The only tryptophan in the myosin-2 essential light chain from Endopterygota sits among phenylalanines near the N-terminus, at one end of a largely hydrophobic, helical site. The binder facing this target is a 72-residue minibinder with three helices. Every structure and outcome here comes from computational prediction, with nothing measured.

Target sequence: MHSFVWFFQAAYTEDQLAEFQEAFNLFDNRGDGKIQLAQVGECLRALGQNPTESDVKKCTHQLKPDERISFEVFLPIYQAISKARSGDTADDFIEGLRHFDKDASGYISSAELRHLLTTLGEKLTDEDVEQLLANMEDQQGNVNYEEFVRMVMSG

Starting binder: PSLSFRILLVLYFSVQFRLYKEELEREGEGESEEELEEFLAAFRLSFRFFAAFFDIDEEEAEEILESILRNA

Co-folded model of the target and the binder:
């Protein structure tokens, strides 16, 4: 549980995680640590989210209709829905990246950024990478990640 | 626009994995295989749900996910 919780501590405080667990437990009418797939939407709404049925189906279509889900499955669903709202998407990603920036510099090295972008392989050519980094890299080889995220999101 | 989301997912999840690996080094204790598996389970589920929400097909999402774990 420590490592599972650690993954979400970049996004949520201990008090928030306890609140999420408490709400989840209210839907666990059998007391077995799981809720029905059909209850996911209601549980999300109880925690202040306003997902559409399409949003919930996108997150749950890989699960069997009769599957009961644990909190360890519910929490990633909550995170995805809460962070993927179109009005907040760039800000949510920027906030996540800010946890990487321990010195609060606001920058990531262009070499590191290039290395991470190689993850996309042939989907992002070397020419594509150079175009993305054009006018983003300062004289010291650093990139303002907030400006980078906003540029990527604007197309 | 789907390339934009792929870039953001790669950046976000690579940073999170790197932060976890740095925390393991800082603690100085050997993490059990159970603790690593718990982190990876949450990491993989979160990635898959984000990718599904952004309409990235399952096969491509798995390819990107495995590349993140290999490269980060």
């Amino acid at each position: 549980m420590h490592s599972f919780v650690w993954f979400f501590q970049a996004a949520y405080t201990e008090d928030q995680l306890a609140e999420f667990q408490e709400a989840f437990n209210l839907f666990d009418n059998r007391g077995d640590g799981k809720i029905q797939l059909a209850q996911v939407g209601e549980c999300l709404r109880a925690l202040g989210q306003n997902p559409t049925e399409s949003d919930v189906k996108k997150c749950t279509h890989q699960l069997k209709p009769d599957e009961r889900i644990s909190f360890e499955v519910f929490l990633p669903i909550y995170q995805a829905i809460s962070k993927a709202r179109s009005g907040d998407t760039a800000d949510d990603f920027i906030e996540g990246l800010r946890h990487f920036d321990k010195d609060a510099s606001g920058y990531i090295s262009s070499a590191e950024l290039r290395h991470l972008l190689t993850t996309l392989g042939e989907k992002l050519t070397d020419e594509d990478v150079e175009q993305l980094l054009a006018n983003m890299e300062d004289q010291q080889g650093n990139v303002n990640y907030e400006e980078f995220v906003r540029m990527v999101m604007s197309g | 626009p789907s390339l934009s989301f792929r870039i953001l997912l790669v950046l976000y999840f690579s940073v999170q994995f790197r932060l976890y690996k740095e925390e393991l080094e800082r603690e100085g204790e050997g993490e059990s295989e159970e603790e690593l598996e718990e982190f990876l389970a949450a990491f993989r589920l979160s990635f898959r749900f984000f990718a599904a929400f952004f309409d990235i097909d399952e096969e491509e999402a798995e390819e990107i996910l495995e590349s993140i774990l290999r490269n980060a």

Each mutant is compared with the parent, meaning the best design up to that point. Edits always refer to binder positions.

## Mutant 1

F13Q+E60Q+I68Y ranks far worse than the parent. Binder Phe13 in helix 1 lies against target Phe7, while in helix 3 Glu60 meets target Lys123 and Ile68 grazes Thr119. The mutant has no reliable pose. Losing an aromatic contact or an acid beside a lysine could each matter, but the edits cannot be separated.

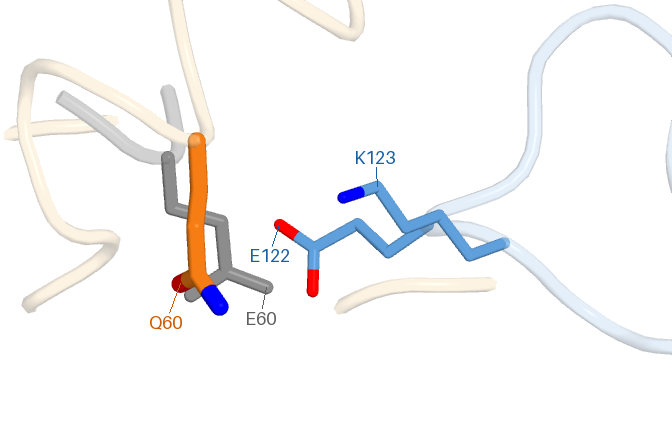
E60Q beside target Glu122 and Lys123, with the old side chain in gray, the new one in orange and target residues in blue. Throughout, dashed lines are the polar contacts of just the one model drawn; the text counts only contacts that most of the models share.

## Mutant 2

L8W+F49W+N71T also ranks lower, with no dependable placement on the target. In the parent, Leu8 nestles among target Phe93, Val149, Val152 and Met153, Phe49 in helix 2 covers target Cys59, Pro76 and Ile77, and Asn71 makes a backbone hydrogen bond with target His115. Either tryptophan may be too bulky for its spot, though neither is tested alone.

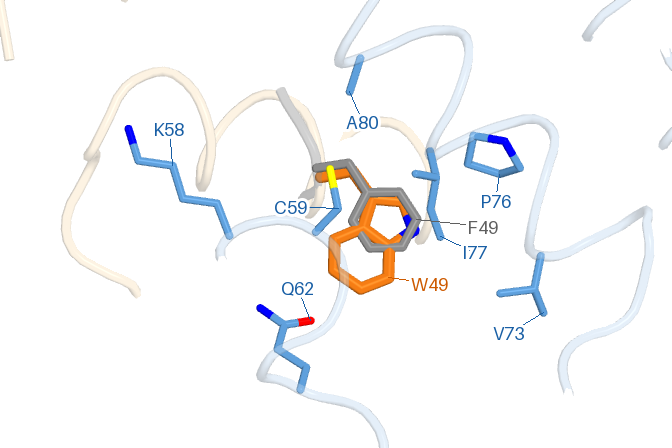
F49W among target Lys58, Cys59, Gln62, Val73, Pro76, Ile77 and Ala80.

## Mutant 3

L3D+F49V+A52N is predicted to be deleterious. It puts a charge where binder Leu3 touches target Leu124, shrinks Phe49, and adds an amide where Ala52 skims target Lys58 and His61. Weaker hydrophobic packing is a plausible cause, but the pose is too uncertain to show it.

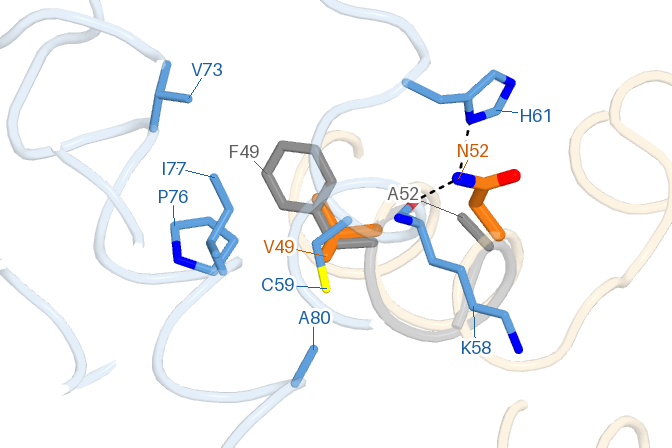
F49V and A52N near target Lys58, Cys59, His61, Pro76 and Ile77.

## Mutant 4

S67N is predicted to be neutral. Ser67 in helix 3 hardly reaches target Thr119, whereas asparagine rests on it and hydrogen-bonds to its backbone. Elsewhere, binder Phe54 loses target Phe93, which may offset the gain. The parent stays.

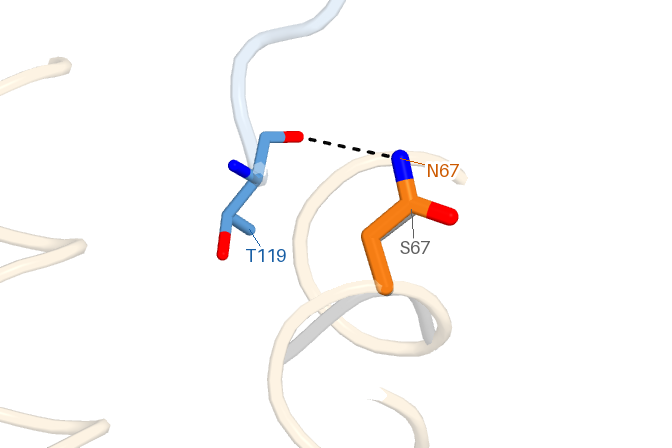
S67N next to target Thr119.

## Mutant 5

V15G ranks about level with the parent and is not kept. Val15 in helix 1 contacts target Leu97 and Phe100, while glycine only brushes that area. Binder Arg18 picks up Phe100, which may compensate, and Tyr12 shifts from target Gly96 to Asp92. The valine appears dispensable here, even though glycine is usually poor in helices.

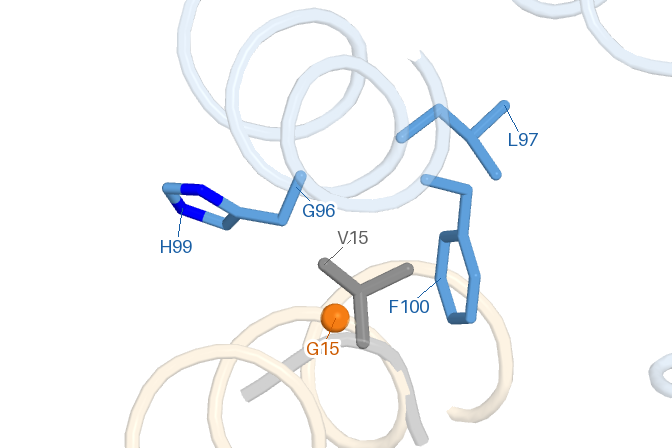
V15G facing target Gly96, Leu97, His99 and Phe100.

## Mutant 6

Y20R is predicted to destabilize the complex. Tyr20 in helix 1 hydrogen-bonds to target Ser3 and lies against Trp6, the lone tryptophan. With arginine, no trustworthy pose emerges. A rigid ring with a hydroxyl probably suits this corner better than a flexible cation.

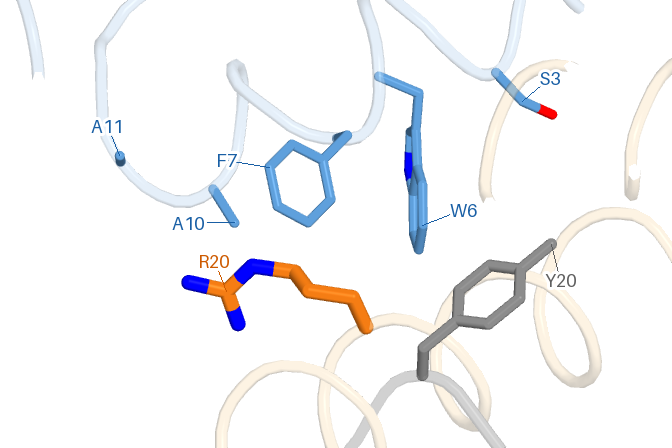
Y20R near target Ser3, Trp6, Phe7, Ala10 and Ala11.

## Mutant 7

F50W+F54E+E58D leaves the ranking essentially unchanged, so the parent stays. At binder position 50, tryptophan keeps target Ala80 and Lys83, gives up Gln79 and reaches Phe93. Binder Phe54 had covered Phe93, but the glutamate replacing it finds no stable partner, so one ring may be standing in for another. Binder Asp58 keeps the hydrogen bond to target His61 and loses Gln62.

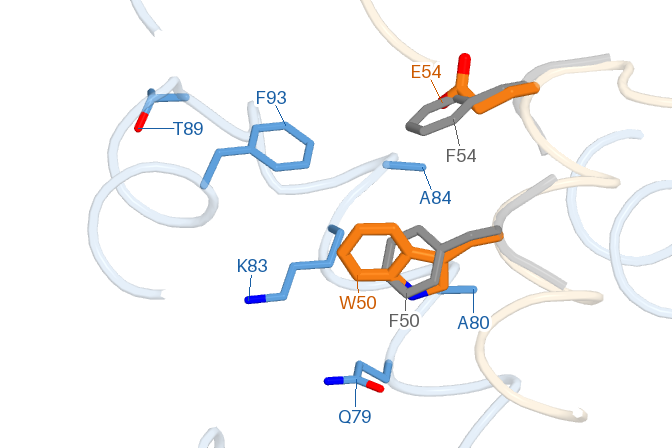
F50W and F54E around target Gln79, Ala80, Lys83, Ala84, Thr89 and Phe93.

## Mutant 8

With Y12E, the prediction is again neutral and the edit is dropped. Tyr12 in helix 1 hydrogen-bonds to target Gln79 and sits over Gly96. Glutamate instead forms a salt bridge with target Lys83, apparently an even trade.

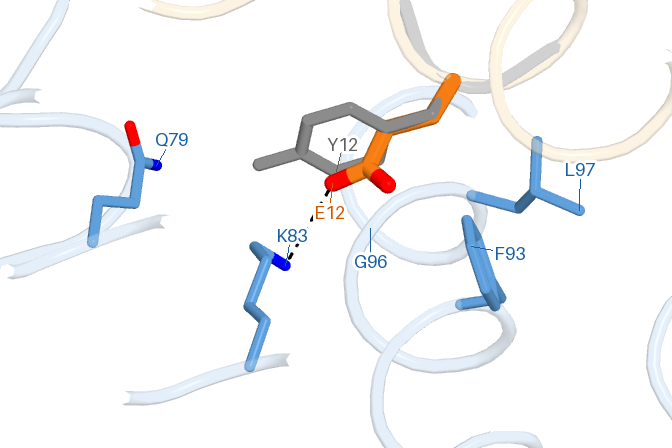
Y12E among target Gln79, Lys83, Phe93, Gly96 and Leu97.

## Mutant 9

R6M ranks higher and becomes the parent. Arg6, early in helix 1, leans on target Leu120, while methionine only lightly touches Leu120 and Lys123. Added packing does not explain the gain. Removing a positive charge from beside a leucine and a lysine might.

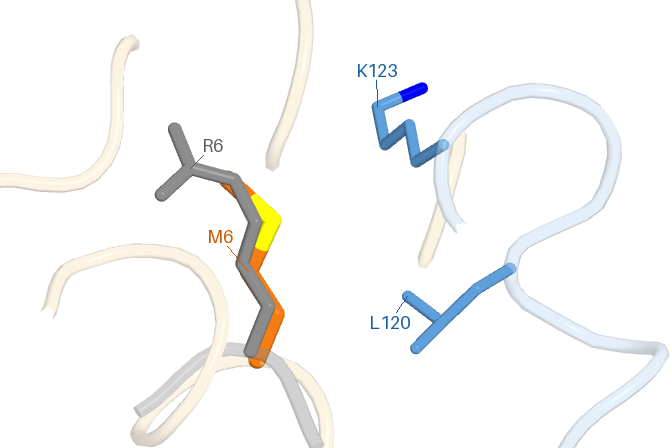
R6M beside target Leu120 and Lys123.

## Mutant 10

A41E is predicted to be beneficial and is carried forward alongside R6M. Neither alanine nor glutamate at this helix 2 position holds a contact with the target, so the contacts offer no explanation. An effect on the binder's own helix or surface charge is possible.

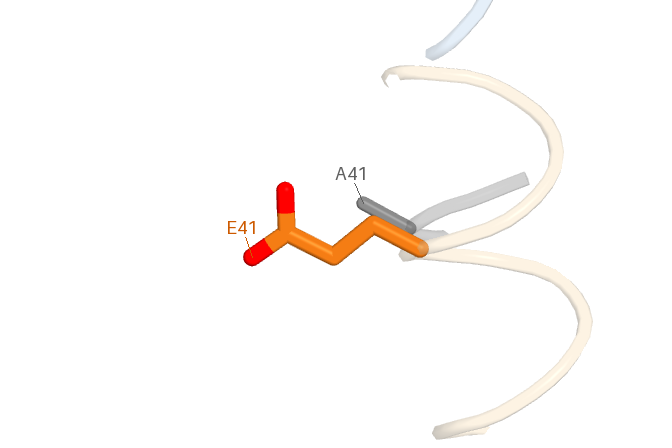
A41E, with no target residue close enough to be drawn.

## Mutant 11

L9A+R48L+F50Y ranks worse. Ala9 retains little of the leucine's contact with target Phe93, and binder position 48 remains marginal to target Gln62. Phe50 spans target Gln79, Ala80, Lys83 and Phe93 in this parent, but tyrosine keeps just Lys83. Uncovering Phe93 from both helices may be the cost, although no edit is isolated.

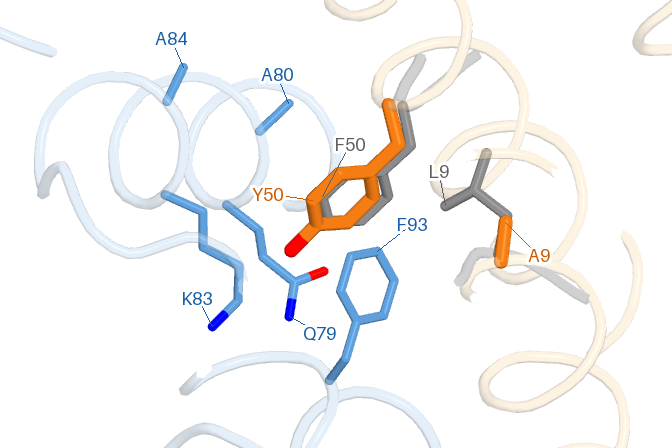
F50Y and L9A near target Gln79, Ala80, Lys83, Ala84 and Phe93.

## Mutant 12

S14Q ranks far below the parent. Ser14 in helix 1 touches target Leu116, and glutamine adds hydrogen bonds to that residue's backbone and to target Thr119. Meanwhile binder Ile7 loses target Phe148 and Val152, and Phe5 loses Met153. In this parent, the longer side chain may shift the helix, sacrificing hydrophobic packing despite the new bonds.

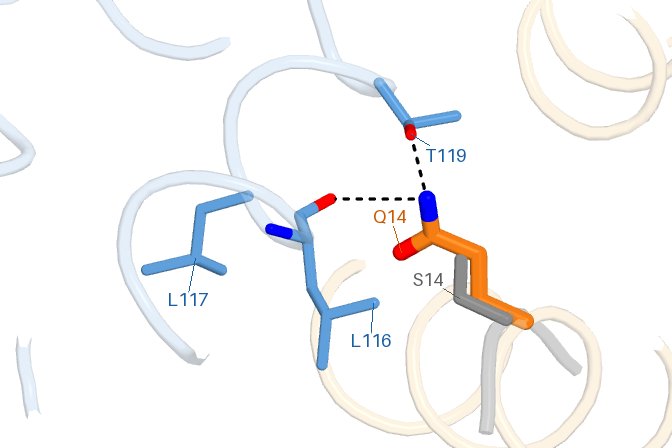
S14Q against target Leu116, Leu117 and Thr119.

## Mutant 13

L19S+E23R+F54W is predicted to stabilize the complex, and all three edits join the parent. In helix 1, Ser19 keeps target Phe100 and adds Trp6, while Arg23 lies on Trp6 as the glutamate did, possibly allowing a cation–π interaction. In helix 2, Trp54 presents a larger ring to the same target Ala84, Thr89 and Phe93. The gain belongs to the set as a whole.

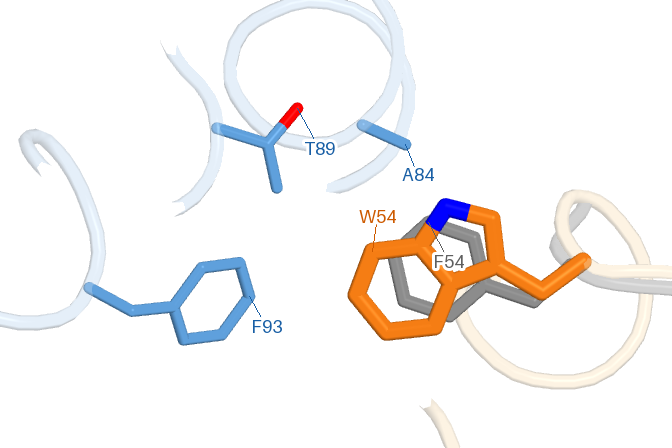
F54W over target Ala84, Thr89 and Phe93.

## Mutant 14

L11I, conservative as it looks, is predicted to be strongly deleterious. Isoleucine keeps the leucine's contacts with target Leu97 and Phe148 and adds Leu113. Further away, binder Tyr12 loses Leu97 and Glu35 loses hydrogen bonds with target Ser3. Branching close to the backbone may alter how helix 1 seats, but the local contacts do not account for so large a drop.

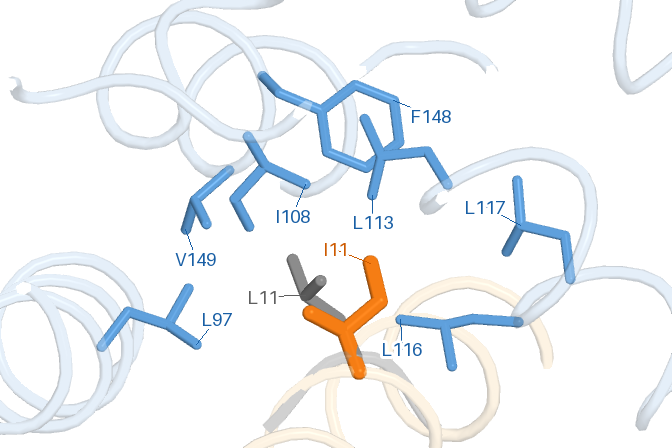
L11I among target Leu97, Leu113, Leu116, Phe148 and their neighbors.

## Mutant 15

F49T ranks much lower. Threonine still touches target Cys59, Pro76 and Ile77, but a small polar side chain probably fills this patch poorly. Binder Phe53 also loses its backbone hydrogen bond with target Lys58. This isolates position 49, which also changed in the lower-ranking mutants carrying valine or tryptophan there.

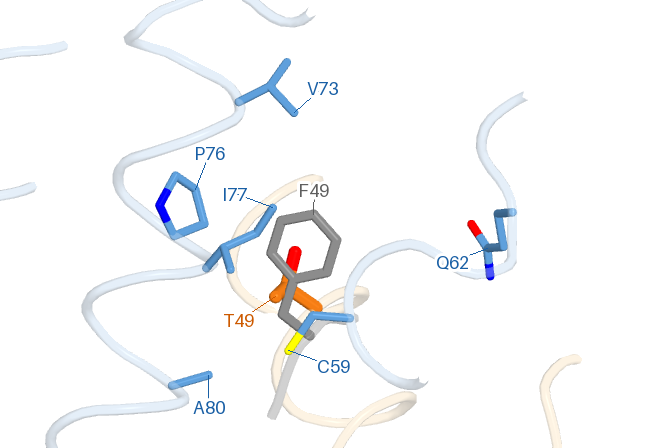
F49T facing target Cys59, Gln62, Val73, Pro76, Ile77 and Ala80.

## Mutant 16

S67N, now on the updated parent, makes no appreciable difference to the ranking and is not kept. Serine already rests on target Thr119 here, and asparagine again adds a hydrogen bond to its backbone. Binder Glu63 gains a salt bridge with target Lys123. Both additions are at the edge of the interface, where competing water may limit their value.

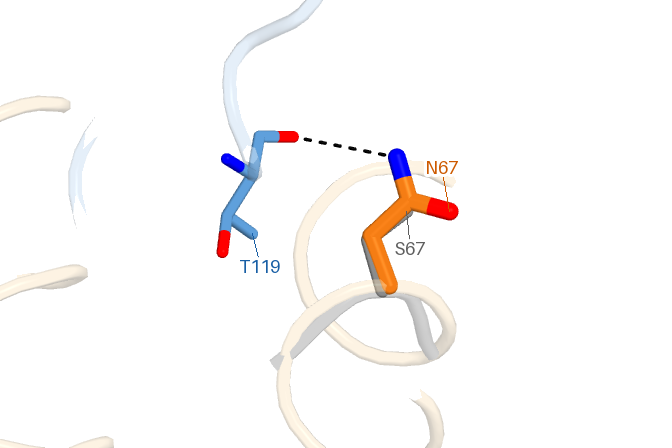
S67N beside target Thr119.

## Mutant 17

S4R+S14Q+F53L ranks better and is adopted. Arg4 stays against target Val152, but its hydrogen bond goes to the backbone of Met153, where the serine's went to that of Val152. Leu53 keeps the phenylalanine's neighbors, target Asp55, Cys59, Ile81, Ala84 and Arg85, adds Ala80, and moves its backbone hydrogen bond from Lys58 to Arg85.

Gln14 bonds to target Leu116 and Thr119 as it did in mutant 12, but this time binder Ile7 keeps target Phe148 and Val152. The changed surroundings may accommodate the glutamine, or the other edits may outweigh a cost.

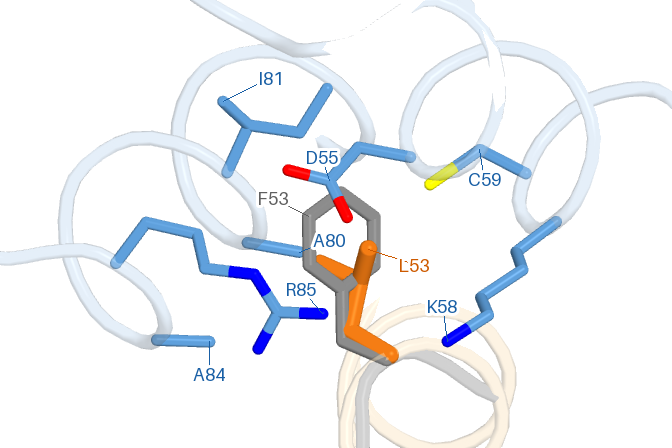
F53L among target Asp55, Lys58, Cys59, Ala80, Ile81, Ala84 and Arg85.

## The final design

The best design is mutant 17, carrying S4R+R6M+S14Q+L19S+E23R+A41E+F53L+F54W. It ranks far above the start, and its interface is predicted with confidence.

Final binder: PSLRFMILLVLYFQVQFRSYKERLEREGEGESEEELEEFLEAFRLSFRFFAALWDIDEEEAEEILESILRNA

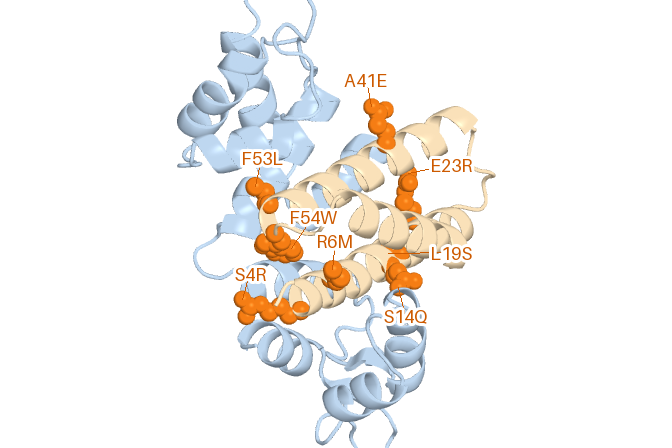
The whole final complex, with the target in pale blue, the binder in pale orange and side chains that differ from the start as orange spheres.

## What this target wants

The predictions favor hydrophobic faces on the first two binder helices. In helix 1, Ile7, Leu8 and Leu11 lie against target Phe93, Leu97, Leu117, Phe148, Val152 and Met153, and position 11 prefers leucine to isoleucine. Tyr20 supplies a ring and a hydrogen bond to target Trp6 and Ser3, and uncharged methionine is favored over arginine at position 6.

In helix 2, the predictions favor Phe49 against target Cys59, Pro76 and Ile77. Phe50, Leu53 and Trp54 extend the nonpolar surface across target Ala80, Ala84 and Phe93, though support for those exact side chains comes only from combined edits. Glutamate is favored at position 41, away from the interface.

Binder positions 12, 15 and 67 tolerate the substitutions tried. The changes to avoid are a small polar residue at 49, isoleucine at 11 and arginine at 20, while glutamine at 14 ranks well only in company with other edits. An extra hydrogen bond alone brings no predicted benefit in these mutants, so check that the hydrophobic packing survives it.